Engineer: The target is a cyclin from asterids: MGKQLAKDKEMGSSTYLRLGLESCNKAVSEPPKIFSILCFVLEKSIRKNEKLLKSSKCKNMATIFHSSIAPGVSIKQYIERIFKYSNCSPSCLVVAYIYMDKFLQQVGDRLTSLNVHRLLITSIVLAAKYVEDECYSNGYYAKVGGVSKEEMNRMEMRFLVSIDFRLHVTLETFNRYCSQLEIEQSAAGK

The starting minibinder is: MKEDFEEFDEMLEEIRRGIIRQAKKLKGNSKDLKAFLKFLRRIIKSLGDSFKDFLEEILKKLEKE

Predicted starting complex, target first:
């Protein structure tokens, strides 16, 4: 059980409830609100970044996180698959988002349809290994993420090196990202 | 061939320095350090043999404090 983040009662309870962070990942209930919010935020970011890259003449270099063509699986479908099969908590998704944001800032890359899937599985796997009571093998995560075990291992290590193993997320940072995610959704609601 | 060995050795040193640097930052909080070491154990368990012994030595040194 992901009790480590559940002990973060210092965050305003209304924000925590609005994101659905209280729900257990093994509950048979509707998807937590953080799920749809994260999908929306990632898709919005990709649209903005691809528009900017198209106009800038500057090309991103392909990395181990890039596919040659955009996968046919939507971001929503991909996160649904990972959430269903990986036993991760809703709070784990927030931690994974924080890791992904840190990675992109550190390497100077932008989120696109070509790299989002591999960055998602990698960040969620690392978040699960850091915050959850139990985790799976990389062979299993590779199957969930649709990559080879070798690719999963290399992505995991490349990601860790890129963020200098900075995996600890303070309560302040966690709350800050939660608030930012809510603001992003509210702007879309207008 | 020589460049291949140098790239691998440089990657291992980057990993080692990153791990040690993060562990030093967490020394003042035993819960955070314990969580980090537990995470490294999970990473070691999931990797192939080529990195396992390398990371295990680093972890054992950190556990001795």
């Amino acid at each position: 059980m992901g009790k480590q983040l559940a002990k973060d009662k210092e965050m305003g309870s209304s924000t925590y409830l609005r994101l659905g962070l209280e729900s257990c990942n093994k509950a048979v209930s509707e998807p937590p609100k953080i799920f749809s919010i994260l999908c929306f935020v990632l898709e919005k970011s990709i649209r903005k970044n691809e528009k900017l890259l198209k106009s800038s003449k500057c090309k991103n270099m392909a990395t181990i996180f890039h596919s040659s063509i955009a996968p046919g699986v939507s971001i929503k479908q991909y996160i649904e698959r990972i959430f269903k099969y990986s036993n991760c908590s809703p709070s784990c998704l927030v931690v994974a988002y924080i890791y992904m944001d840190k990675f992109l800032q550190q390497v100077g890359d932008r989120l696109t349809s070509l790299n989002v899937h591999r960055l998602l599985i990698t960040s969620i796997v690392l978040a699960a290994k850091y915050v959850e009571d139990e985790c799976y093998s990389n062979g299993y995560y590779a199957k969930v993420g649709g990559v080879s075990k070798e690719e999963m291992n290399r992505m995991e290590m490349r990601f860790l090196v890129s963020i200098d193993f900075r995996l600890h997320v303070t309560l302040e940072t966690f709350n800050r990202y939660c608030s930012q995610l809510e603001i992003e959704q509210s702007a879309a609601g207008k | 061939m020589k460049e291949d060995f140098e790239e691998f050795d440089e990657m291992l040193e980057e990993i080692r320095r990153g791990i040690i640097r993060q562990a030093k930052k967490l020394k003042g909080n035993s819960k955070d350090l314990k969580a980090f070491l537990k995470f490294l154990r999970r990473i070691i368990k999931s990797l192939g043999d080529s990195f396992k012994d390398f990371l295990e030595e680093i972890l054992k040194k950190l556990e001795k404090e």

Analyst: All structures and binding changes here are computed, and none has been confirmed by measurement.

Engineer: Binder Ser46, in helix 2, hydrogen-bonds to target Lys129 and Asn138. Is Ser46 to Glu predicted to gain affinity?

Analyst: Yes, predicted affinity improves, making this the template for further mutations. Glu46 gives up the Lys129 bond but lies against target Ser137 and Asn138, bonding to the Asn138 backbone while its own backbone bonds to Asn153. Its longer reach probably suits this polar patch.

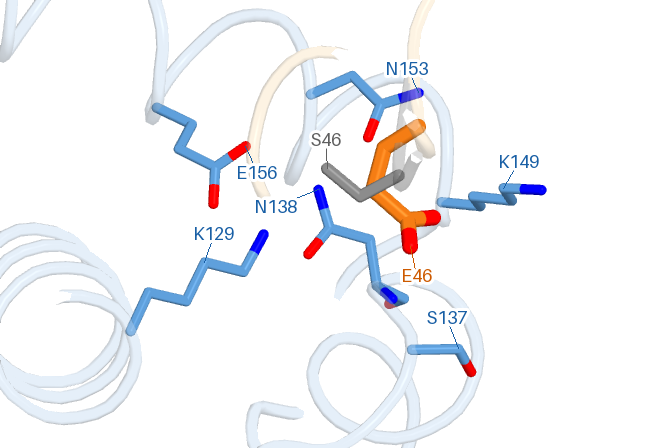
Ser46 to Glu near Lys129, Ser137, Asn138 and Asn153, with the old side chain gray, the new orange and target residues blue. Throughout, dashed lines are the polar contacts of just the one model drawn; the discussion ignores those that don't recur across predictions.

Engineer: Binder Ile19, in helix 1, contacts target Phe165, while Phe39, in helix 2, meets Leu126, Lys129, Tyr130, Leu160 and Leu167. Should Ile19 to Leu with Phe39 to Leu strengthen or weaken binding?

Analyst: It is predicted to weaken it greatly. Leu19 keeps Phe165, but Leu39 loses Leu126 and Leu160, and binder Glu14, Ile15 and Phe36 lose contacts too. Altered shapes may unsettle the packing, though neither mutation is isolated.

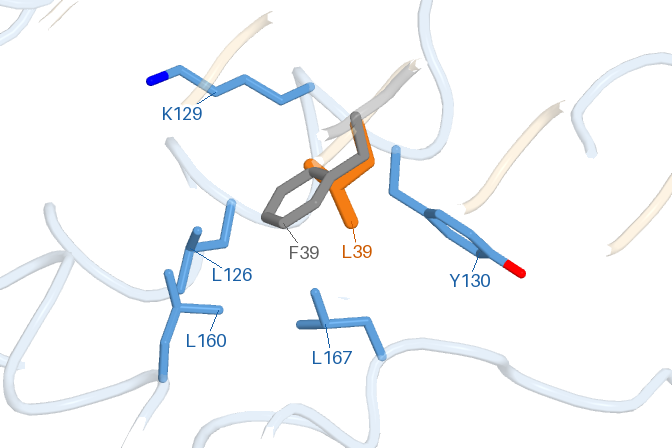
Phe39 to Leu among target Leu126, Lys129, Tyr130, Leu160 and Leu167.

Engineer: Binder Leu47, in a loop, grazes target Met157. How does binding shift, if at all, with Leu47 to Gln?

Analyst: The prediction shifts upward, so Gln47 joins the template. It rests against Met157, while binder Phe51 loses that contact. An amide may suit this partly polar edge better.

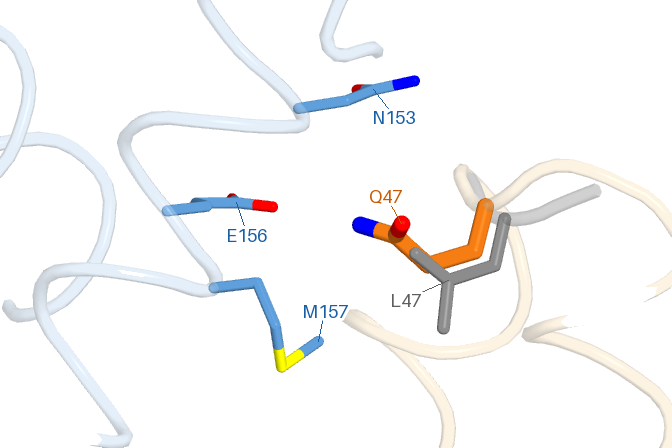
Leu47 to Gln beside target Asn153, Glu156 and Met157.

Engineer: In helix 2, Leu40 contacts target Phe165, and Arg42 bonds to the backbone of Lys129, Glu132 and Asp133. Is Leu40 to Met with Arg42 to Lys a downgrade?

Analyst: No, it is a predicted lateral move, so the template stays. Met40 keeps Phe165, and Lys42 loses only the Asp133 bond. Both probably preserve enough of the original chemistry.

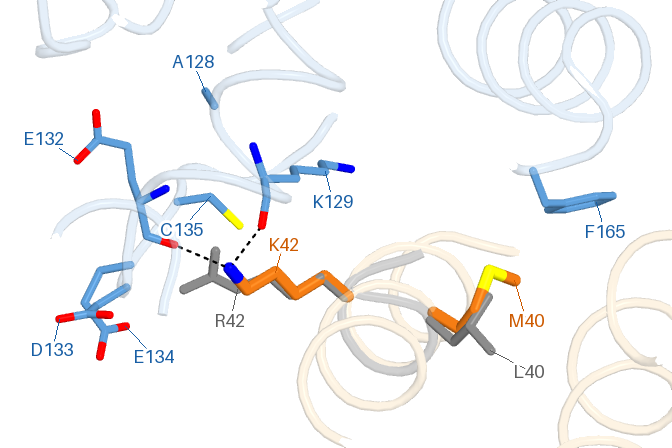
Arg42 to Lys and Leu40 to Met near target Lys129, Glu132, Asp133 and Phe165.

Engineer: Back to binder Phe39, in its largely hydrophobic pocket. Does Phe39 to Thr gain affinity?

Analyst: No, predicted affinity is essentially unchanged. Thr39 retains only target Lys129 and Tyr130, but binder Ile43 picks up Leu126 and Gln22 bonds to Asp164, perhaps compensating. The ring looks dispensable, which casts suspicion on Leu19 in the earlier pair.

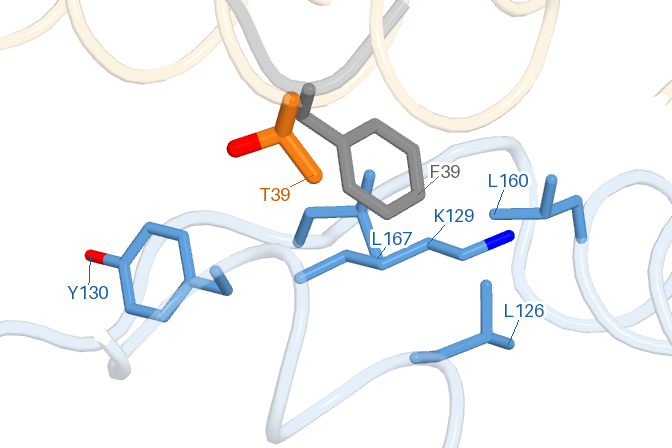
Phe39 to Thr among target Leu126, Lys129, Tyr130, Leu160 and Leu167.

Engineer: Binder Lys52, in helix 3, has no stable target contact. Should Lys52 to Arg strengthen or weaken binding?

Analyst: Neither; predicted binding stays about the same. Arg52 keeps the charge and is likewise clear of the target.

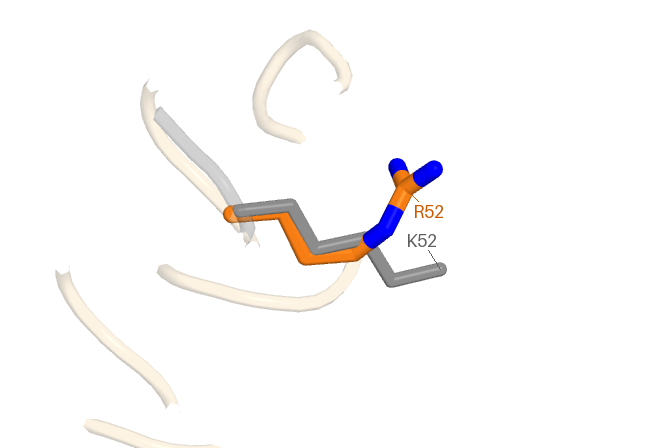
Lys52 to Arg, with no target residue close enough to draw.

Engineer: Ile15, in helix 1, contacts target Met157, Val161 and Phe165. Ile43, in helix 2, contacts Glu156 and Leu160. How does binding shift with Ile15 to Met plus Ile43 to Asp?

Analyst: It shifts downward in the model. Met15 keeps its partners. Asp43 forms a salt bridge with Lys129, but loses Leu160 and brings negative charge near Glu156. That trade is the likelier cause, though Met15 may contribute.

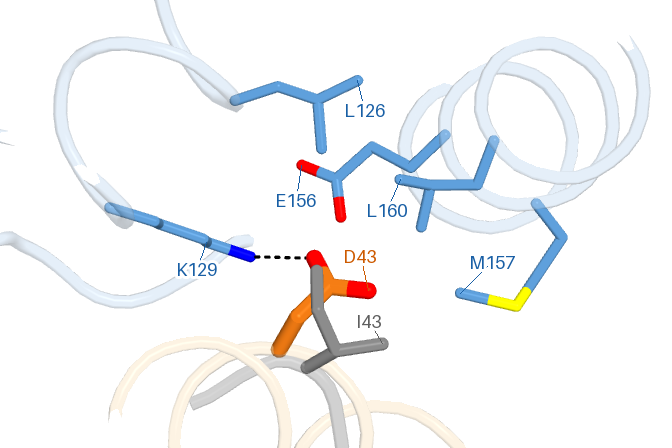
Ile43 to Asp near target Lys129, Glu156 and Leu160.

Engineer: Ile15 sits on that hydrophobic patch. In helix 2, Asp32 contacts target His168, Ala35 brushes Tyr130, and Phe36 meets Tyr130 and Phe165. Is combining Ile15 to Glu, Asp32 to Asn, Ala35 to Ile and Phe36 to His a downgrade?

Analyst: Yes, a large predicted downgrade. Ile35 gains contact with Tyr130, but Asn32 and His36 only skim the target, and Glu15 leaves its patch and approaches the like-charged Asp164. Losing two hydrophobic anchors plausibly explains it, though the effects cannot be separated.

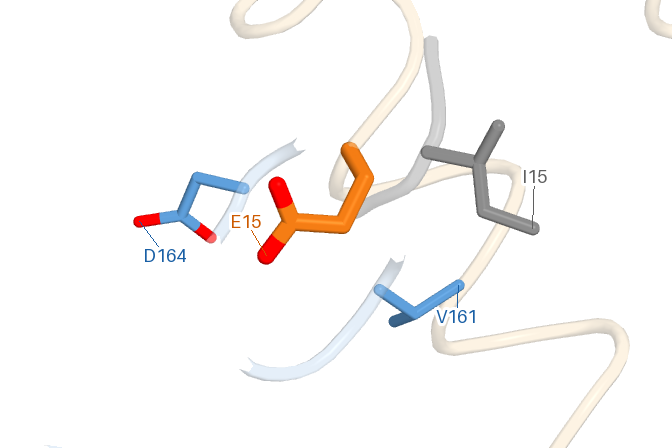
Ile15 to Glu near target Val161 and Asp164, with the old binder laid onto the new pose.

Engineer: Binder Phe36 lies against target Tyr130 and Phe165. Does Phe36 to Lys alone gain affinity?

Analyst: No, predicted affinity falls sharply. The binder cannot be placed reliably, so new contacts are unknown. A charge is probably a poor substitute for a ring among these aromatics.

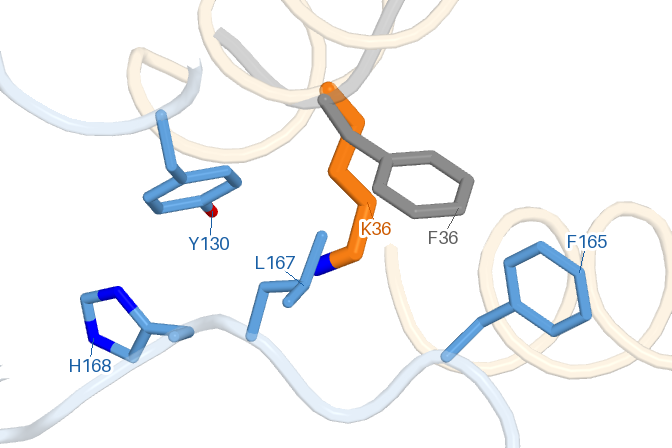
Phe36 to Lys near target Tyr130, Phe165, Leu167 and His168.

Engineer: Binder Lys38, in helix 2, just reaches target Glu132. Should Lys38 to Met strengthen or weaken binding?

Analyst: Neither, by prediction. Met38 has no lasting target contact, suggesting the lysine's charge contributes little.

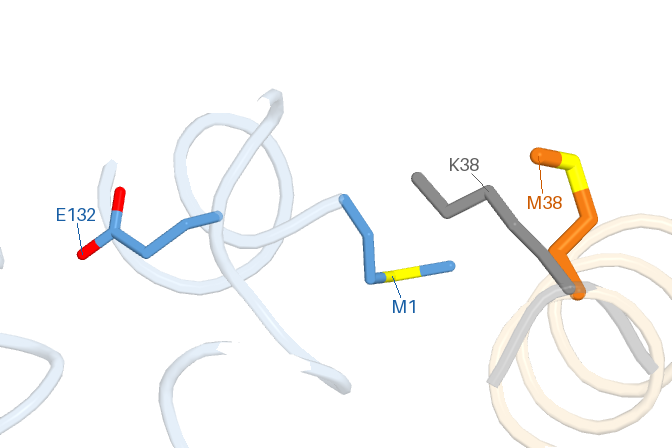
Lys38 to Met near target Met1 and Glu132.

Engineer: Binder Ile19 rests on target Phe165. How does binding shift with Ile19 to Lys?

Analyst: Predicted binding shifts far downward. Lys19 bonds to the Asp164 backbone but leaves Phe165, and binder Arg21 loses its salt bridge to Asp164. Given the leucine pair too, this position may need isoleucine's shape as well as its hydrophobicity.

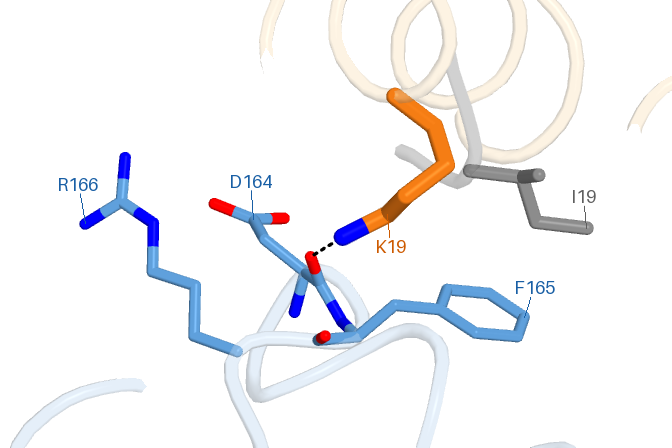
Ile19 to Lys beside target Asp164, Phe165 and Arg166.

Engineer: Glu13, in helix 1, makes no regular target contact, and binder Asp32 touches target His168. Is Glu13 to Arg with Asp32 to Leu a downgrade?

Analyst: No, a predicted upgrade, and both enter the template. Arg13 stays clear, Leu32 lies against His168, and binder Ala35 replaces Phe36 against Tyr130. Leucine may cover the histidine ring better, or reduced negative charge may help; neither mutation gets sole credit.

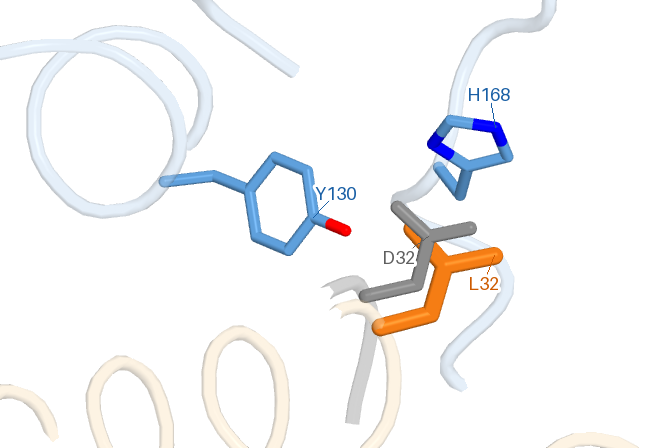
Asp32 to Leu near target Tyr130 and His168.

Engineer: Binder Glu14, in helix 1, contacts target Val161, and Ala35 contacts Tyr130. Binder Met1, at the chain's start, and Ser50, in helix 3, have no stable partners. Do Met1 to Ser, Glu14 to Leu, Ala35 to Lys and Ser50 to Thr together gain affinity?

Analyst: Yes, predicted affinity improves, and all four carry forward. Leu14 and Lys35 keep those partners, while Ser1 and Thr50 stay clear. Binder Met11 gains Val161, Arg17 forms a salt bridge with Asp164, and Gln22 bonds to that residue's backbone. Leucine plausibly suits Val161 better than glutamate, but no mutant isolates it.

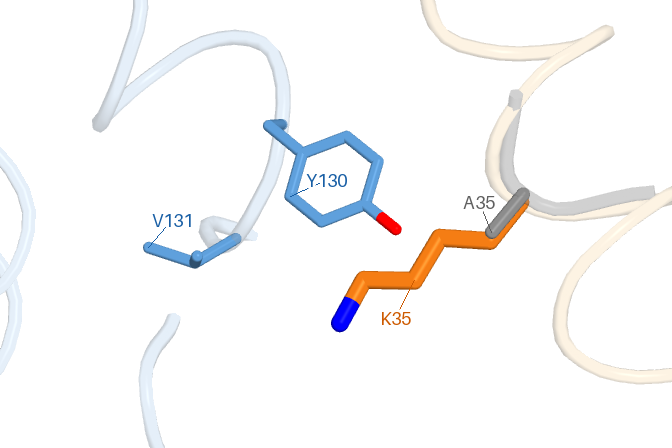
Ala35 to Lys beside target Tyr130 and Val131.

Engineer: Asp9, in helix 1, has no lasting target contact. Should Asp9 to Lys strengthen or weaken binding?

Analyst: Neither; the prediction holds level. Lys9 also has no partner, probably explaining why charge reversal matters little.

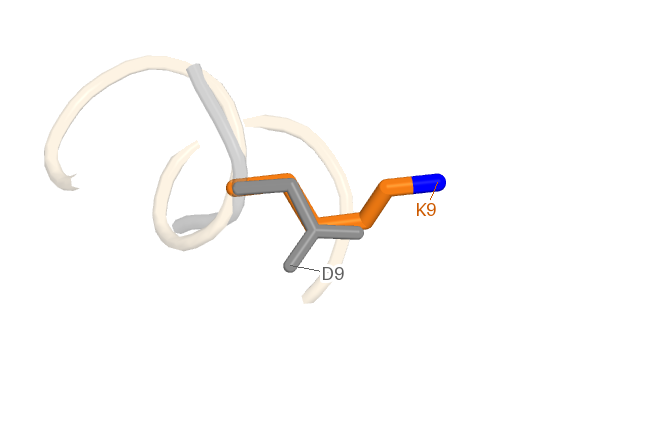
Asp9 to Lys, with no target residue close enough to draw.

Engineer: Binder Lys38 now grazes target Asp133. How does binding shift with Lys38 to Arg?

Analyst: It doesn't shift appreciably in the model. Arg38 adds a hydrogen bond to the Tyr130 backbone, which apparently brings little at this peripheral position.

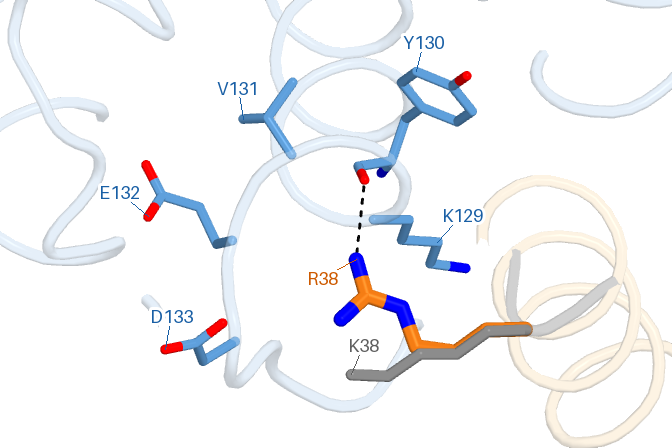
Lys38 to Arg near target Tyr130, Glu132 and Asp133.

Engineer: Which design comes out best?

Analyst: The template carrying Met1 to Ser, Glu13 to Arg, Glu14 to Leu, Asp32 to Leu, Ala35 to Lys, Ser46 to Glu, Leu47 to Gln and Ser50 to Thr. It is predicted to bind far better than the start, with a confidently modelled interface.

Its sequence is: SKEDFEEFDEMLRLIRRGIIRQAKKLKGNSKLLKKFLKFLRRIIKEQGDTFKDFLEEILKKLEKE

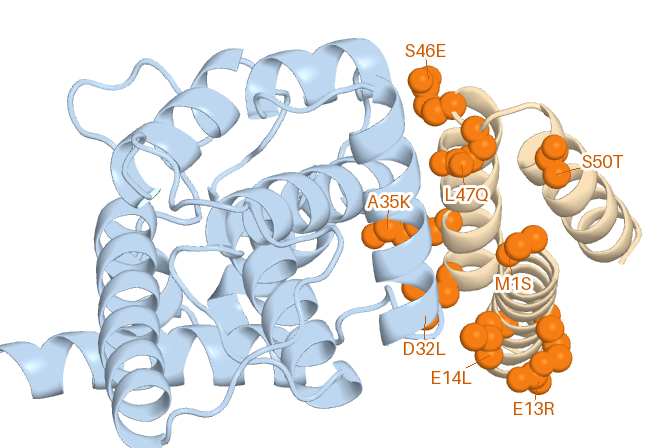
The final complex, with the target pale blue, the binder pale orange and side chains that differ from the start as orange spheres.

Engineer: What does this target want from a binder?

Analyst: The predictions favor hydrophobic cover over target Met157, Val161 and Phe165, supplied by binder Met11, Leu14, Ile15, Ile19, Phe36 and Leu40. Ile19 and Phe36 have the clearest support. Ile43 covers target Leu160 and Leu32 covers His168, while binder position 39 tolerates threonine despite Phe39's broad contacts.

Around that core, they favor long polar side chains: binder Glu46 by target Ser137 and Asn138, and Gln47 by Asn153, Glu156 and Met157. Binder Arg17 and Arg21 pair with target Asp164, and a basic residue at 42 bonds to the backbone around Glu132. Binder positions 9, 38 and 52 seem permissive.

The predictions argue against lysine at binder positions 19 and 36 and, less directly, against acids at 15 and 43, where a hydrophobic contact gives way to a charge beside an acidic target residue.